Scientist: The target is a probable thioredoxin from Euryarchaeota, with this sequence: MVVKIEVFTSPTCPYCPMAIEVVDEAKKEFGDKIDVEKIDIMVDREKAIDYGLMAVPAIAINGVVRFVGAPGREELFEAISDEIE

The starting binder is a nanobody, numbered sequentially along its chain: QVQLVESGGGLVQAGGSLRLSCAASGFTSDIYTTGWYRQAPGKQRELVAAITSDGDTYYGDSVKGRFTISRGNAKNTVYLQMNSLSVEDTAVYYCARLDLIESEDSPGFYRMYWGQGTQVTVSS

Modelled complex:
């Protein structure tokens, strides 16, 4: 089963590169067990409404927003590991 | 109560110019980005221009060299000067703002705010 990771960003958001970096680290660690999609929340209004998001950066795991702001590596990796089982 | 109010939209002939304004009220953050997104019929919303509280600017590729974003002397208003307009610039233009939210107990993030939009129509 592949865990879906959606990272919500904006090009004009100074904290968003930090969230992208930790998600990129997760992709290196978990490989084919996760599928990463990077979403510009300022552009994709339907996703913003569907998730009820009014903030960036944010990370959803399997369709559920788990983090607002850039999480630490350990926090993100634990949340992903919990979903793989 | 925070509010973003756009003004300056309307009908303009191709090759012409138009200036949009976005007036912000009720915001208290010192660290923010204000800008413009647009959405044409049948298209996804796209970045037009943005300016940070520090004065750094961002532009979408399709408007570089033609559009200029600036902040007014009153600092609560952001302007978009649109020159050399073409029919492909026809869209609803939305003011958008990202405000930094920080606390000791959580990672910082930016909260998004949107205006209601102003129509720009470019006729050939």
């Amino acid at each position: 089963m592949v865990v879906k990771i959606e990272v919500f960003t904006s090009p004009t958001c100074p904290y968003c590169p930090m969230a992208i970096e930790v998600v990129d680290e997760a992709k290196k660690e978990f490989g084919d067990k996760i599928d990463v999609e990077k979403i510009d929340i300022m552009v994709d209004r339907e996703k913003a409404i569907d998730y009820g998001l009014m903030a960036v950066p944010a990370i959803a795991i399997n369709g559920v927003v788990r983090f607002v702001g850039a999480p630490g590596r350990e926090e993100l990796f634990e949340a992903i590991s919990d979903e793989i089982e | 109560q925070v509010q973003l109010v756009e003004s300056g939209g309307g009908l303009v002939q191709a090759g012409g110019s138009l200036r949009l304004s976005c007036a912000a009220s009720g915001f208290t953050s010192d660290i923010y980005t204000t800008g413009w997104y647009r959405q044409a019929p049948g298209k996804q919303r796209e970045l037009v221009a943005a300016i940070t509280s520090d004065g750094d600017t961002y532009y979408g590729d399709s408007v570089k060299g033609r559009f200029t974003i600036s902040r007014g002397n009153a600092k609560n208003t952001v302007y978009l000067q649109m020159n050399s307009l073409s029919v492909e610039d026809t869209a609803v233009y939305y003011c958008a703002r990202l405000d930094l939210i920080e606390s000791e107990d959580s990672p910082g993030f930016y909260r998004m705010y949107w205006g209601q939009g102003t129509q720009v129509t470019v006729s050939s």

Colleague: All the structures and outcomes here are computed predictions, with no experimental test behind them.

Scientist: The first round makes the mutation A50G in the binder's CDR2. What happens?

Colleague: It ranks worse than the starting design, which remains the template. A50 only grazes target T12, yet without its methyl group there is no reliable model of the complex. Glycine may loosen the local backbone or leave a small gap.

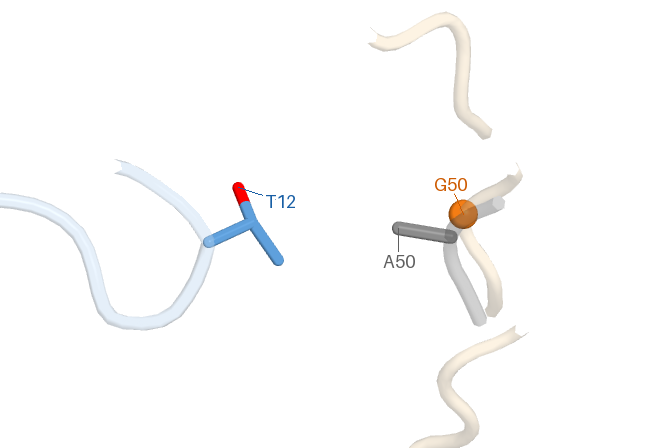
A50G is shown beside target T12, with the old side chain in gray, the new one in orange and the target in blue. Here and below, any dashes link polar atoms that lie close in one sampled model; only those that persist from model to model count as bonds in the text.

Scientist: What about L98H, in CDR3?

Colleague: Predicted binding is far weaker. The leucine rests against target C13 and M42, both sulfur-containing residues that suit a nonpolar neighbor. Histidine is flatter and more polar, so it may fit poorly, though the variant's placement is too uncertain to tell.

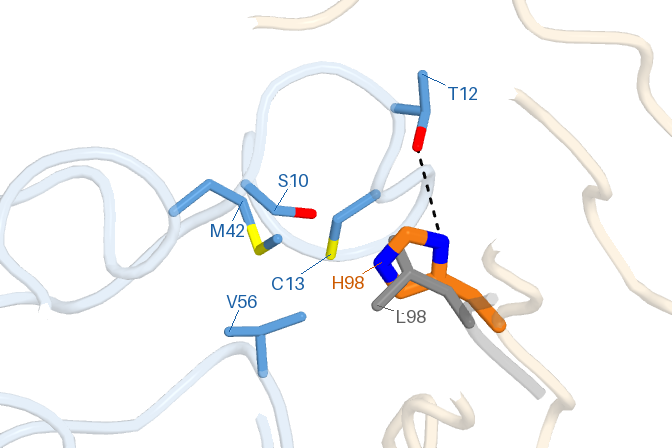
L98H is shown with target S10, T12, C13, M42 and V56.

Scientist: And L98G at the same position?

Colleague: It scores far below the template. Glycine removes the whole side chain that meets target C13 and M42, and no dependable binding arrangement emerges. An empty space and a more flexible loop are both plausible costs.

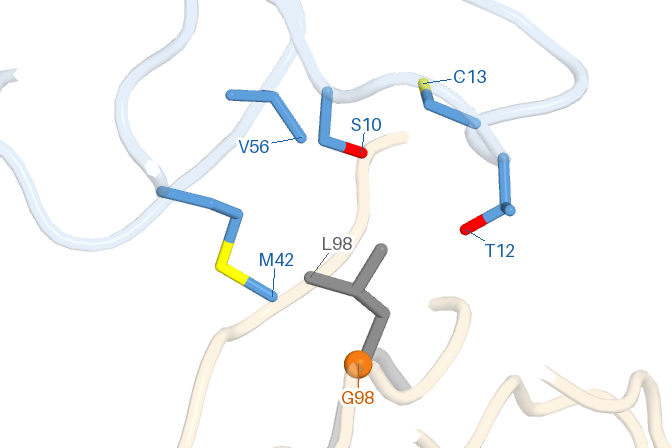
L98G is shown among target residues including C13 and M42.

Scientist: How does L98W fare?

Colleague: It also ranks far worse, so L98 stays. Tryptophan offers plenty of nonpolar surface, but the complex cannot be modelled with confidence. My inference is that its rigid rings overfill the space leucine occupies beside target C13 and M42.

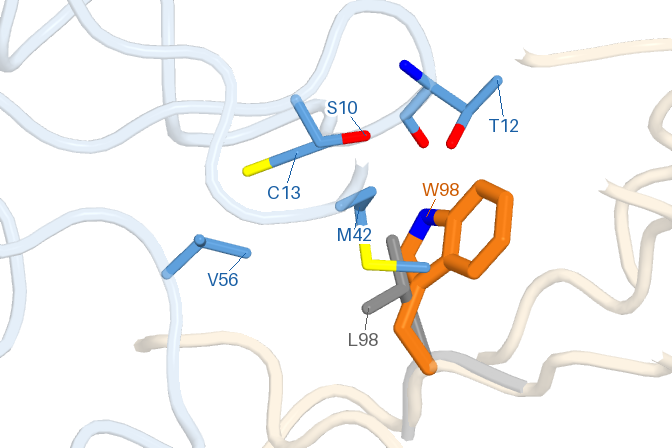
L98W is laid onto the earlier design's pose near target C13, M42 and V56.

Scientist: Further along CDR3, what does R111D do?

Colleague: It is predicted to weaken binding greatly. R111 only brushes target M54 and A55, and the aspartate variant has no trustworthy pose. Such light contacts don't explain so large a loss. Reversing the charge might disturb the loop, which already carries several acidic residues.

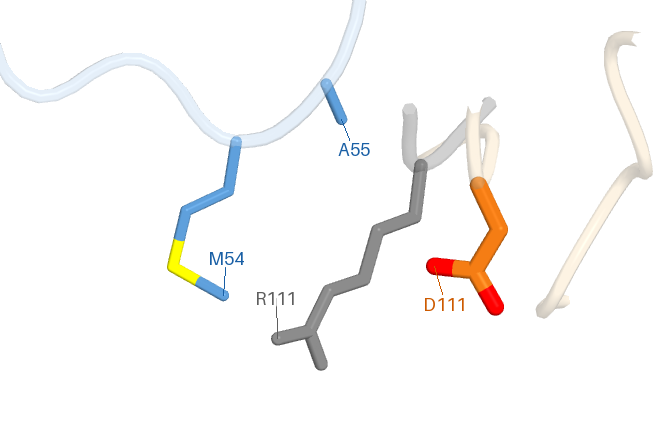
R111D is shown next to target M54 and A55.

Scientist: What is the result for its neighbor, M112Y?

Colleague: Predicted binding is stronger, and this becomes the template. Methionine lies against target I41, M42 and M54, with a backbone-to-backbone hydrogen bond to M54. Tyrosine keeps all that, reaches target L53 and A55, and adds a hydrogen bond to the L53 backbone. A broad ring with a polar tip seems to suit this nonpolar patch, even though binder P107 loses contact with target A70.

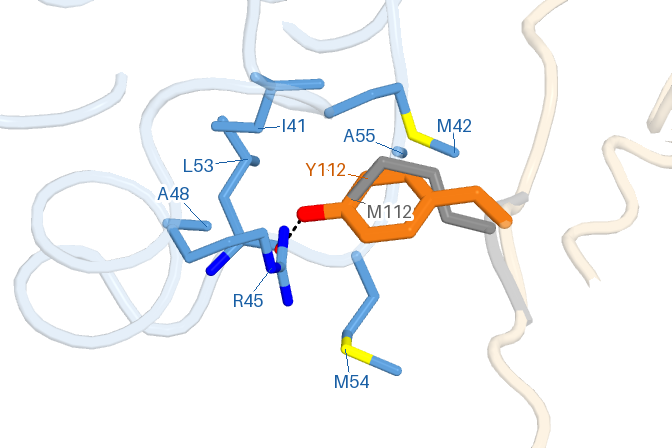
M112Y is shown among target residues including I41, M42, L53, M54 and A55.

Scientist: With Y112 in place, how does T33V in CDR1 compare?

Colleague: It is superior by the score and is carried forward. Threonine lightly touches target T12, while valine grazes both T12 and P14. Binder L47 and A50 also settle against target T12. Exchanging a hydroxyl for a methyl preserves the size, so the gain may come from a less polar surface and closer packing nearby.

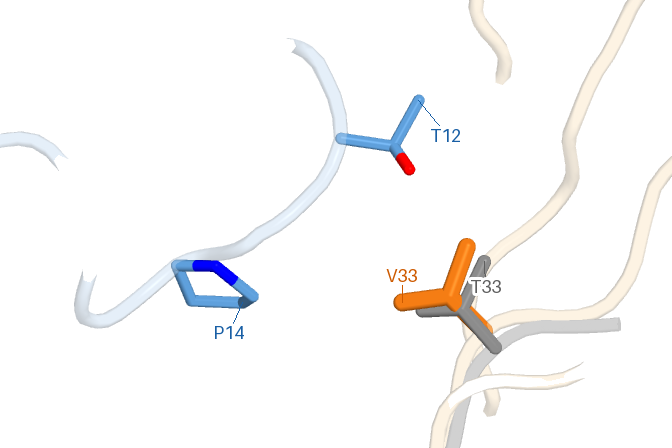
T33V is shown with target T12 and P14.

Scientist: What comes of Y58W, in CDR2?

Colleague: That mutation ranks worse. Tyrosine sits against target T12, whereas tryptophan finds no consistent contact with the target. Binder A50 also loses its packing with T12, although Y112 gains contact with target V56. The larger ring system probably cannot lie where tyrosine does.

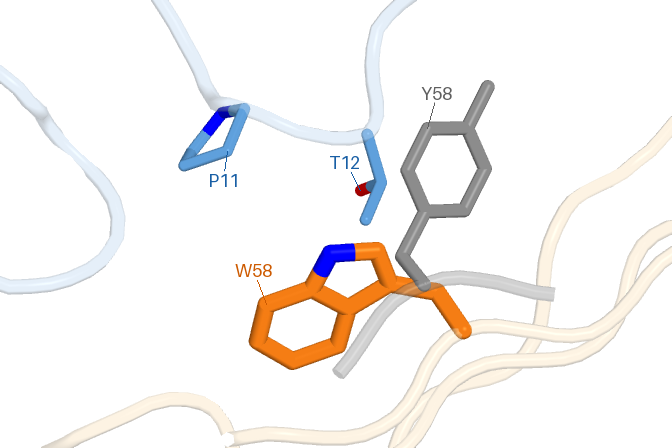
Y58W is shown beside target P11 and T12.

Scientist: Back in CDR1, what about V33L?

Colleague: Predicted binding is much weaker, and valine stays. Leucine makes fuller contact with target T12 in place of valine's light touch on T12 and P14. The contacts alone don't account for the drop, but this position may need a short side chain branched close to the backbone, like valine or threonine.

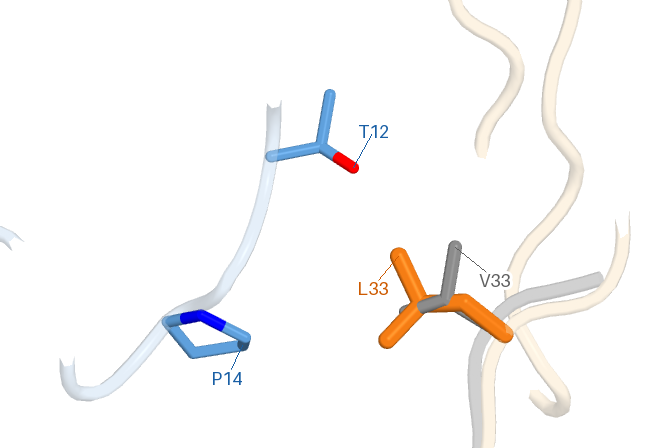
V33L is shown near target T12 and P14.

Scientist: How does the reversion Y112M do with V33 present?

Colleague: It is inferior by the score. Methionine retains target I41, M42, M54 and A55, but gives up both the packing and the hydrogen bond with L53. Elsewhere, binder L98 gains contact with target M42 and V56, while A50 eases away from target T12. The gains apparently don't make up for the losses, and Y112 stays.

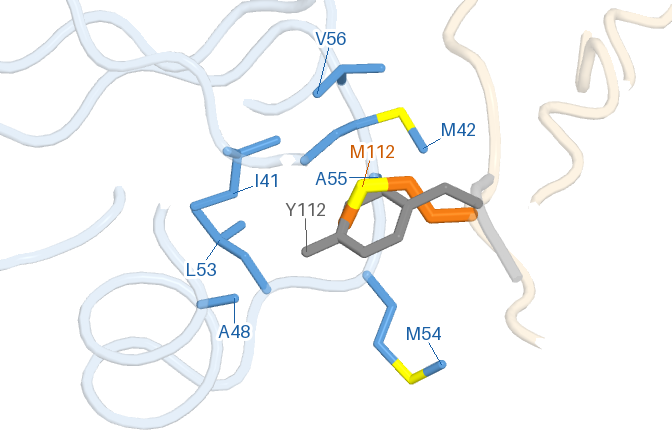
Y112M is shown with target residues including M42, L53, M54 and V56.

Scientist: This round has T52S, in CDR2. What does it give?

Colleague: It scores above the template and takes its place. Neither threonine nor serine makes lasting contact with the target here, but binder L98 gains contact with target M42. Any benefit from dropping the methyl group is presumably indirect, perhaps a small adjustment within the nanobody.

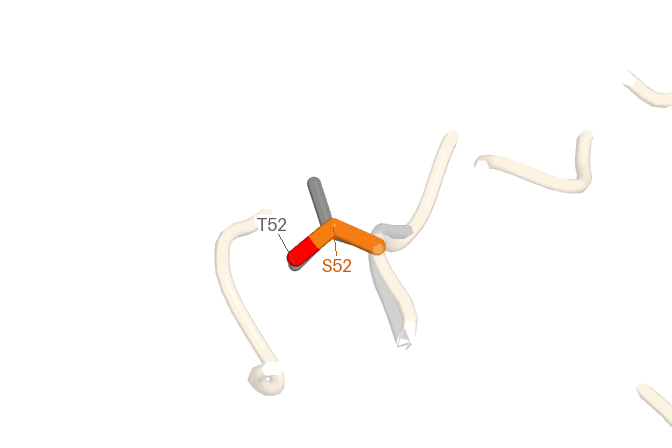
T52S is shown with no target residue close enough to be drawn.

Scientist: And Y112M on this template, with S52?

Colleague: Again it is predicted to weaken binding. The backbone hydrogen bond with target M54 survives, but position 112 loses its packing with target M42 and L53 and its hydrogen bond to L53. Binder L98 picks up target V56, and P107 regains target A70. Tyrosine's advantage thus holds in each background, always alongside its reach to L53.

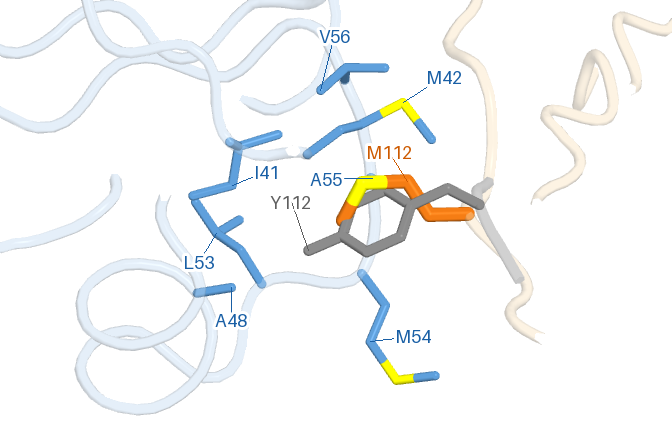
Y112M is shown among target residues including I41, M42, L53 and M54.

Scientist: What happens with Y58K?

Colleague: It scores below the template. Lysine forms a hydrogen bond to the backbone of target P11, and binder V33 closes onto target P14, but the ring's contact with target T12 is gone. A hydrogen bond from a flexible, charged side chain competes with water and may be worth less than the packing it replaces.

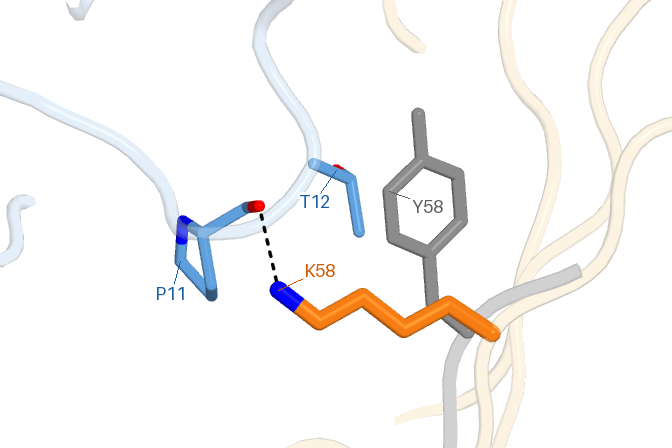
Y58K is shown with target P11 and T12.

Scientist: How about V33Y?

Colleague: That ranks far worse. Valine's glancing contacts with target T12 and P14 give way to a complex too uncertain to interpret. Together with the leucine result, this suggests there is little room for a larger residue at binder position 33.

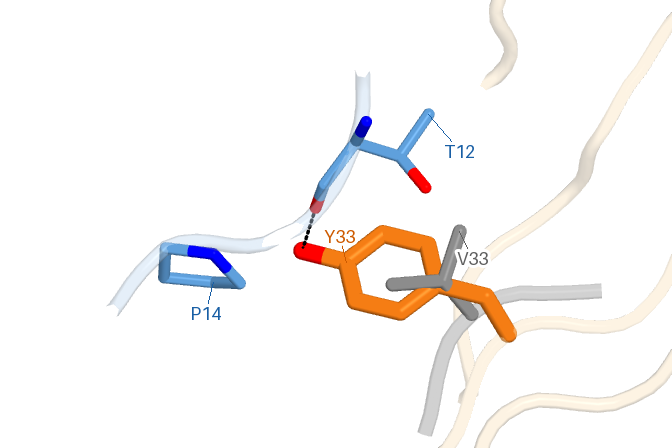
V33Y is shown beside target T12 and P14.

Scientist: In CDR3, what is the effect of F109I?

Colleague: Predicted binding is weaker. Phenylalanine spans target A55 and the strand residue V68, while isoleucine meets V68 and G69 and leaves A55. Binder E102 also loses its hydrogen bond to target Y15, and P107 its contact with target G69. The flat ring may both cover this nonpolar surface and help position the surrounding loop.

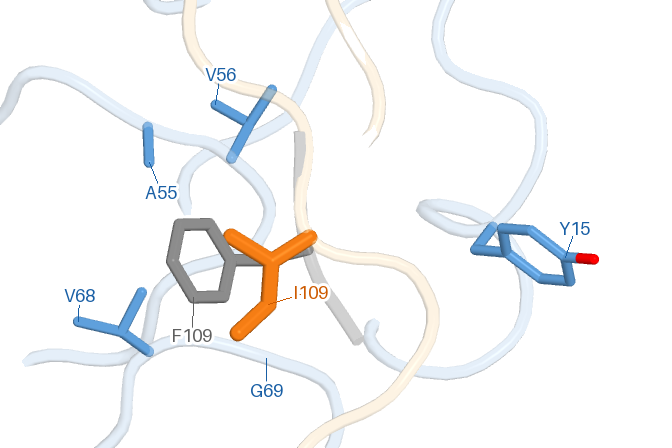
F109I is shown with target Y15, A55, V56, V68 and G69.

Scientist: Returning to CDR2, how does A50L compare?

Colleague: It is far inferior by the score. Leucine only skims target T12, as alanine does in this template, while binder L47 loses target T12 and L98 loses target C13. The extra bulk seems to displace useful neighbors. Since glycine also ranks worse, alanine may be about the size this spot accommodates.

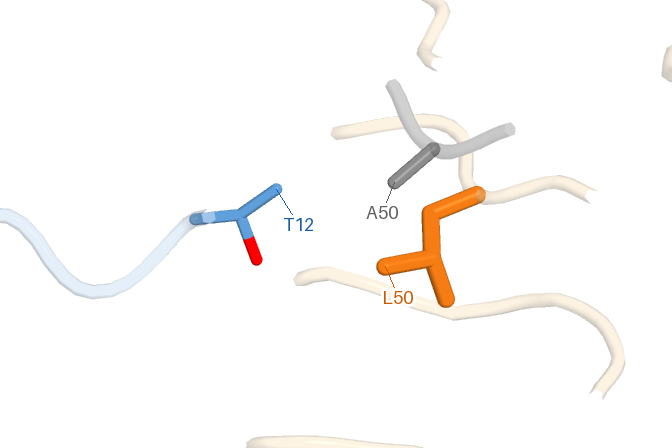
A50L is shown next to target T12.

Scientist: What does R111F change?

Colleague: Predicted binding is about the same, so the template keeps arginine. Phenylalanine lies against target M54, where arginine only brushes M54 and A55, but that brings no clear benefit. A positive charge therefore seems dispensable, and the R111D result may reflect aspartate's negative charge or its short side chain.

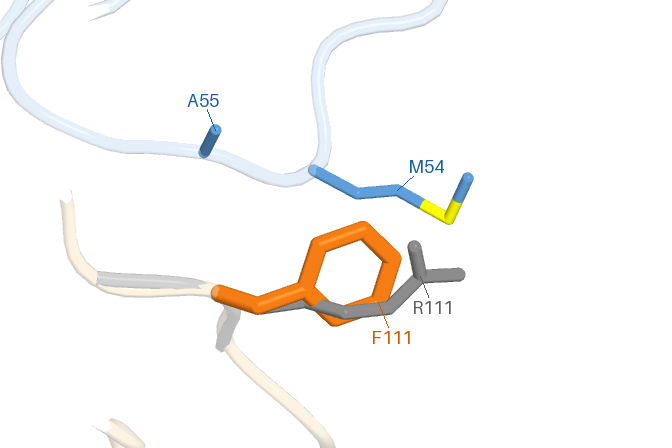
R111F is shown near target M54 and A55.

Scientist: What about L98V?

Colleague: It scores far below the template. Valine is nonpolar like leucine but shorter, and may fail to reach target C13 and M42, though there is no reliable pose to confirm that. Alongside histidine, glycine and tryptophan, it suggests that leucine's length and shape matter as well as its chemistry.

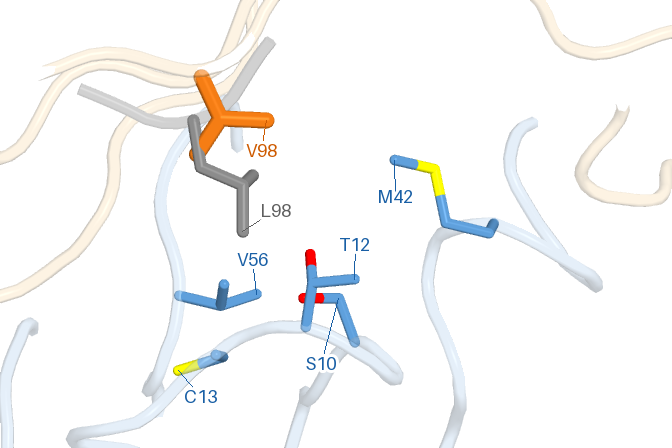
L98V is shown with target S10, T12, C13, M42 and V56.

Scientist: And Y58F?

Colleague: It ranks about level with the template, which keeps tyrosine. Phenylalanine preserves the contact with target T12 without the hydroxyl. Tryptophan and lysine both lose that contact and rank worse, so the six-membered ring appears to be the useful part.

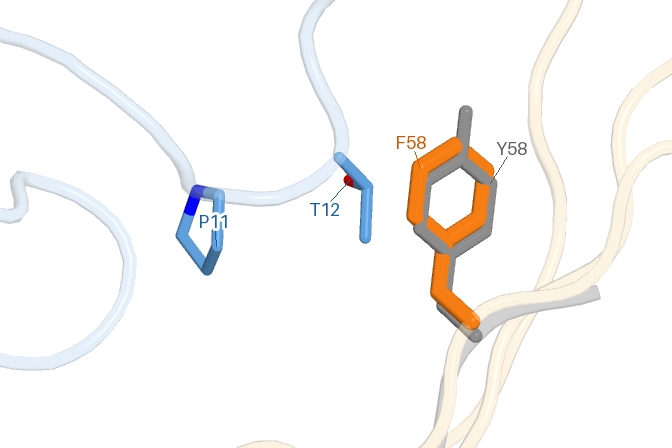
Y58F is shown near target P11 and T12.

Scientist: Which design is best overall?

Colleague: The one carrying T33V, T52S and M112Y. It ranks far better than the start, and its interface is predicted with confidence. Its sequence is: QVQLVESGGGLVQAGGSLRLSCAASGFTSDIYVTGWYRQAPGKQRELVAAISSDGDTYYGDSVKGRFTISRGNAKNTVYLQMNSLSVEDTAVYYCARLDLIESEDSPGFYRYYWGQGTQVTVSS

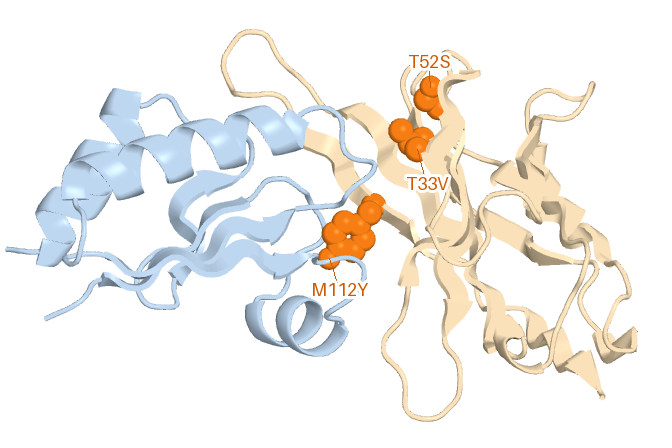
The whole final complex is shown with the target in pale blue, the binder in pale orange and the side chains that differ from the start as orange spheres.

Scientist: So what does this target want from a binder?

Colleague: The predictions favor a closely fitted, largely nonpolar CDR3 held by hydrogen bonds to the target's backbone. That means leucine at 98 against target C13 and M42, phenylalanine at 109 across target A55 and V68, and tyrosine at 112, covering the patch around target M42 and M54 and bonding to the L53 and M54 backbones.

Other binder residues contribute modelled contacts, though no mutation probes them. Y110 meets target P14 and Y15 and pairs backbones with V56, while L100 and E102 engage target Y15. From the framework, Y37 and W114 lie against target M42, and L47 against target T12.

Around target T12, the predictions favor compact binder residues, valine at 33 and alanine at 50, plus a tyrosine or phenylalanine ring at 58. Serine is preferred to threonine at 52, apparently indirectly. They disfavor extra bulk at 33 or 50, glycine at 50, tryptophan or lysine at 58, isoleucine at 109, aspartate at 111 and every replacement tried for L98. An added contact is not enough by itself, and appears most useful when the side chain also fits the space available.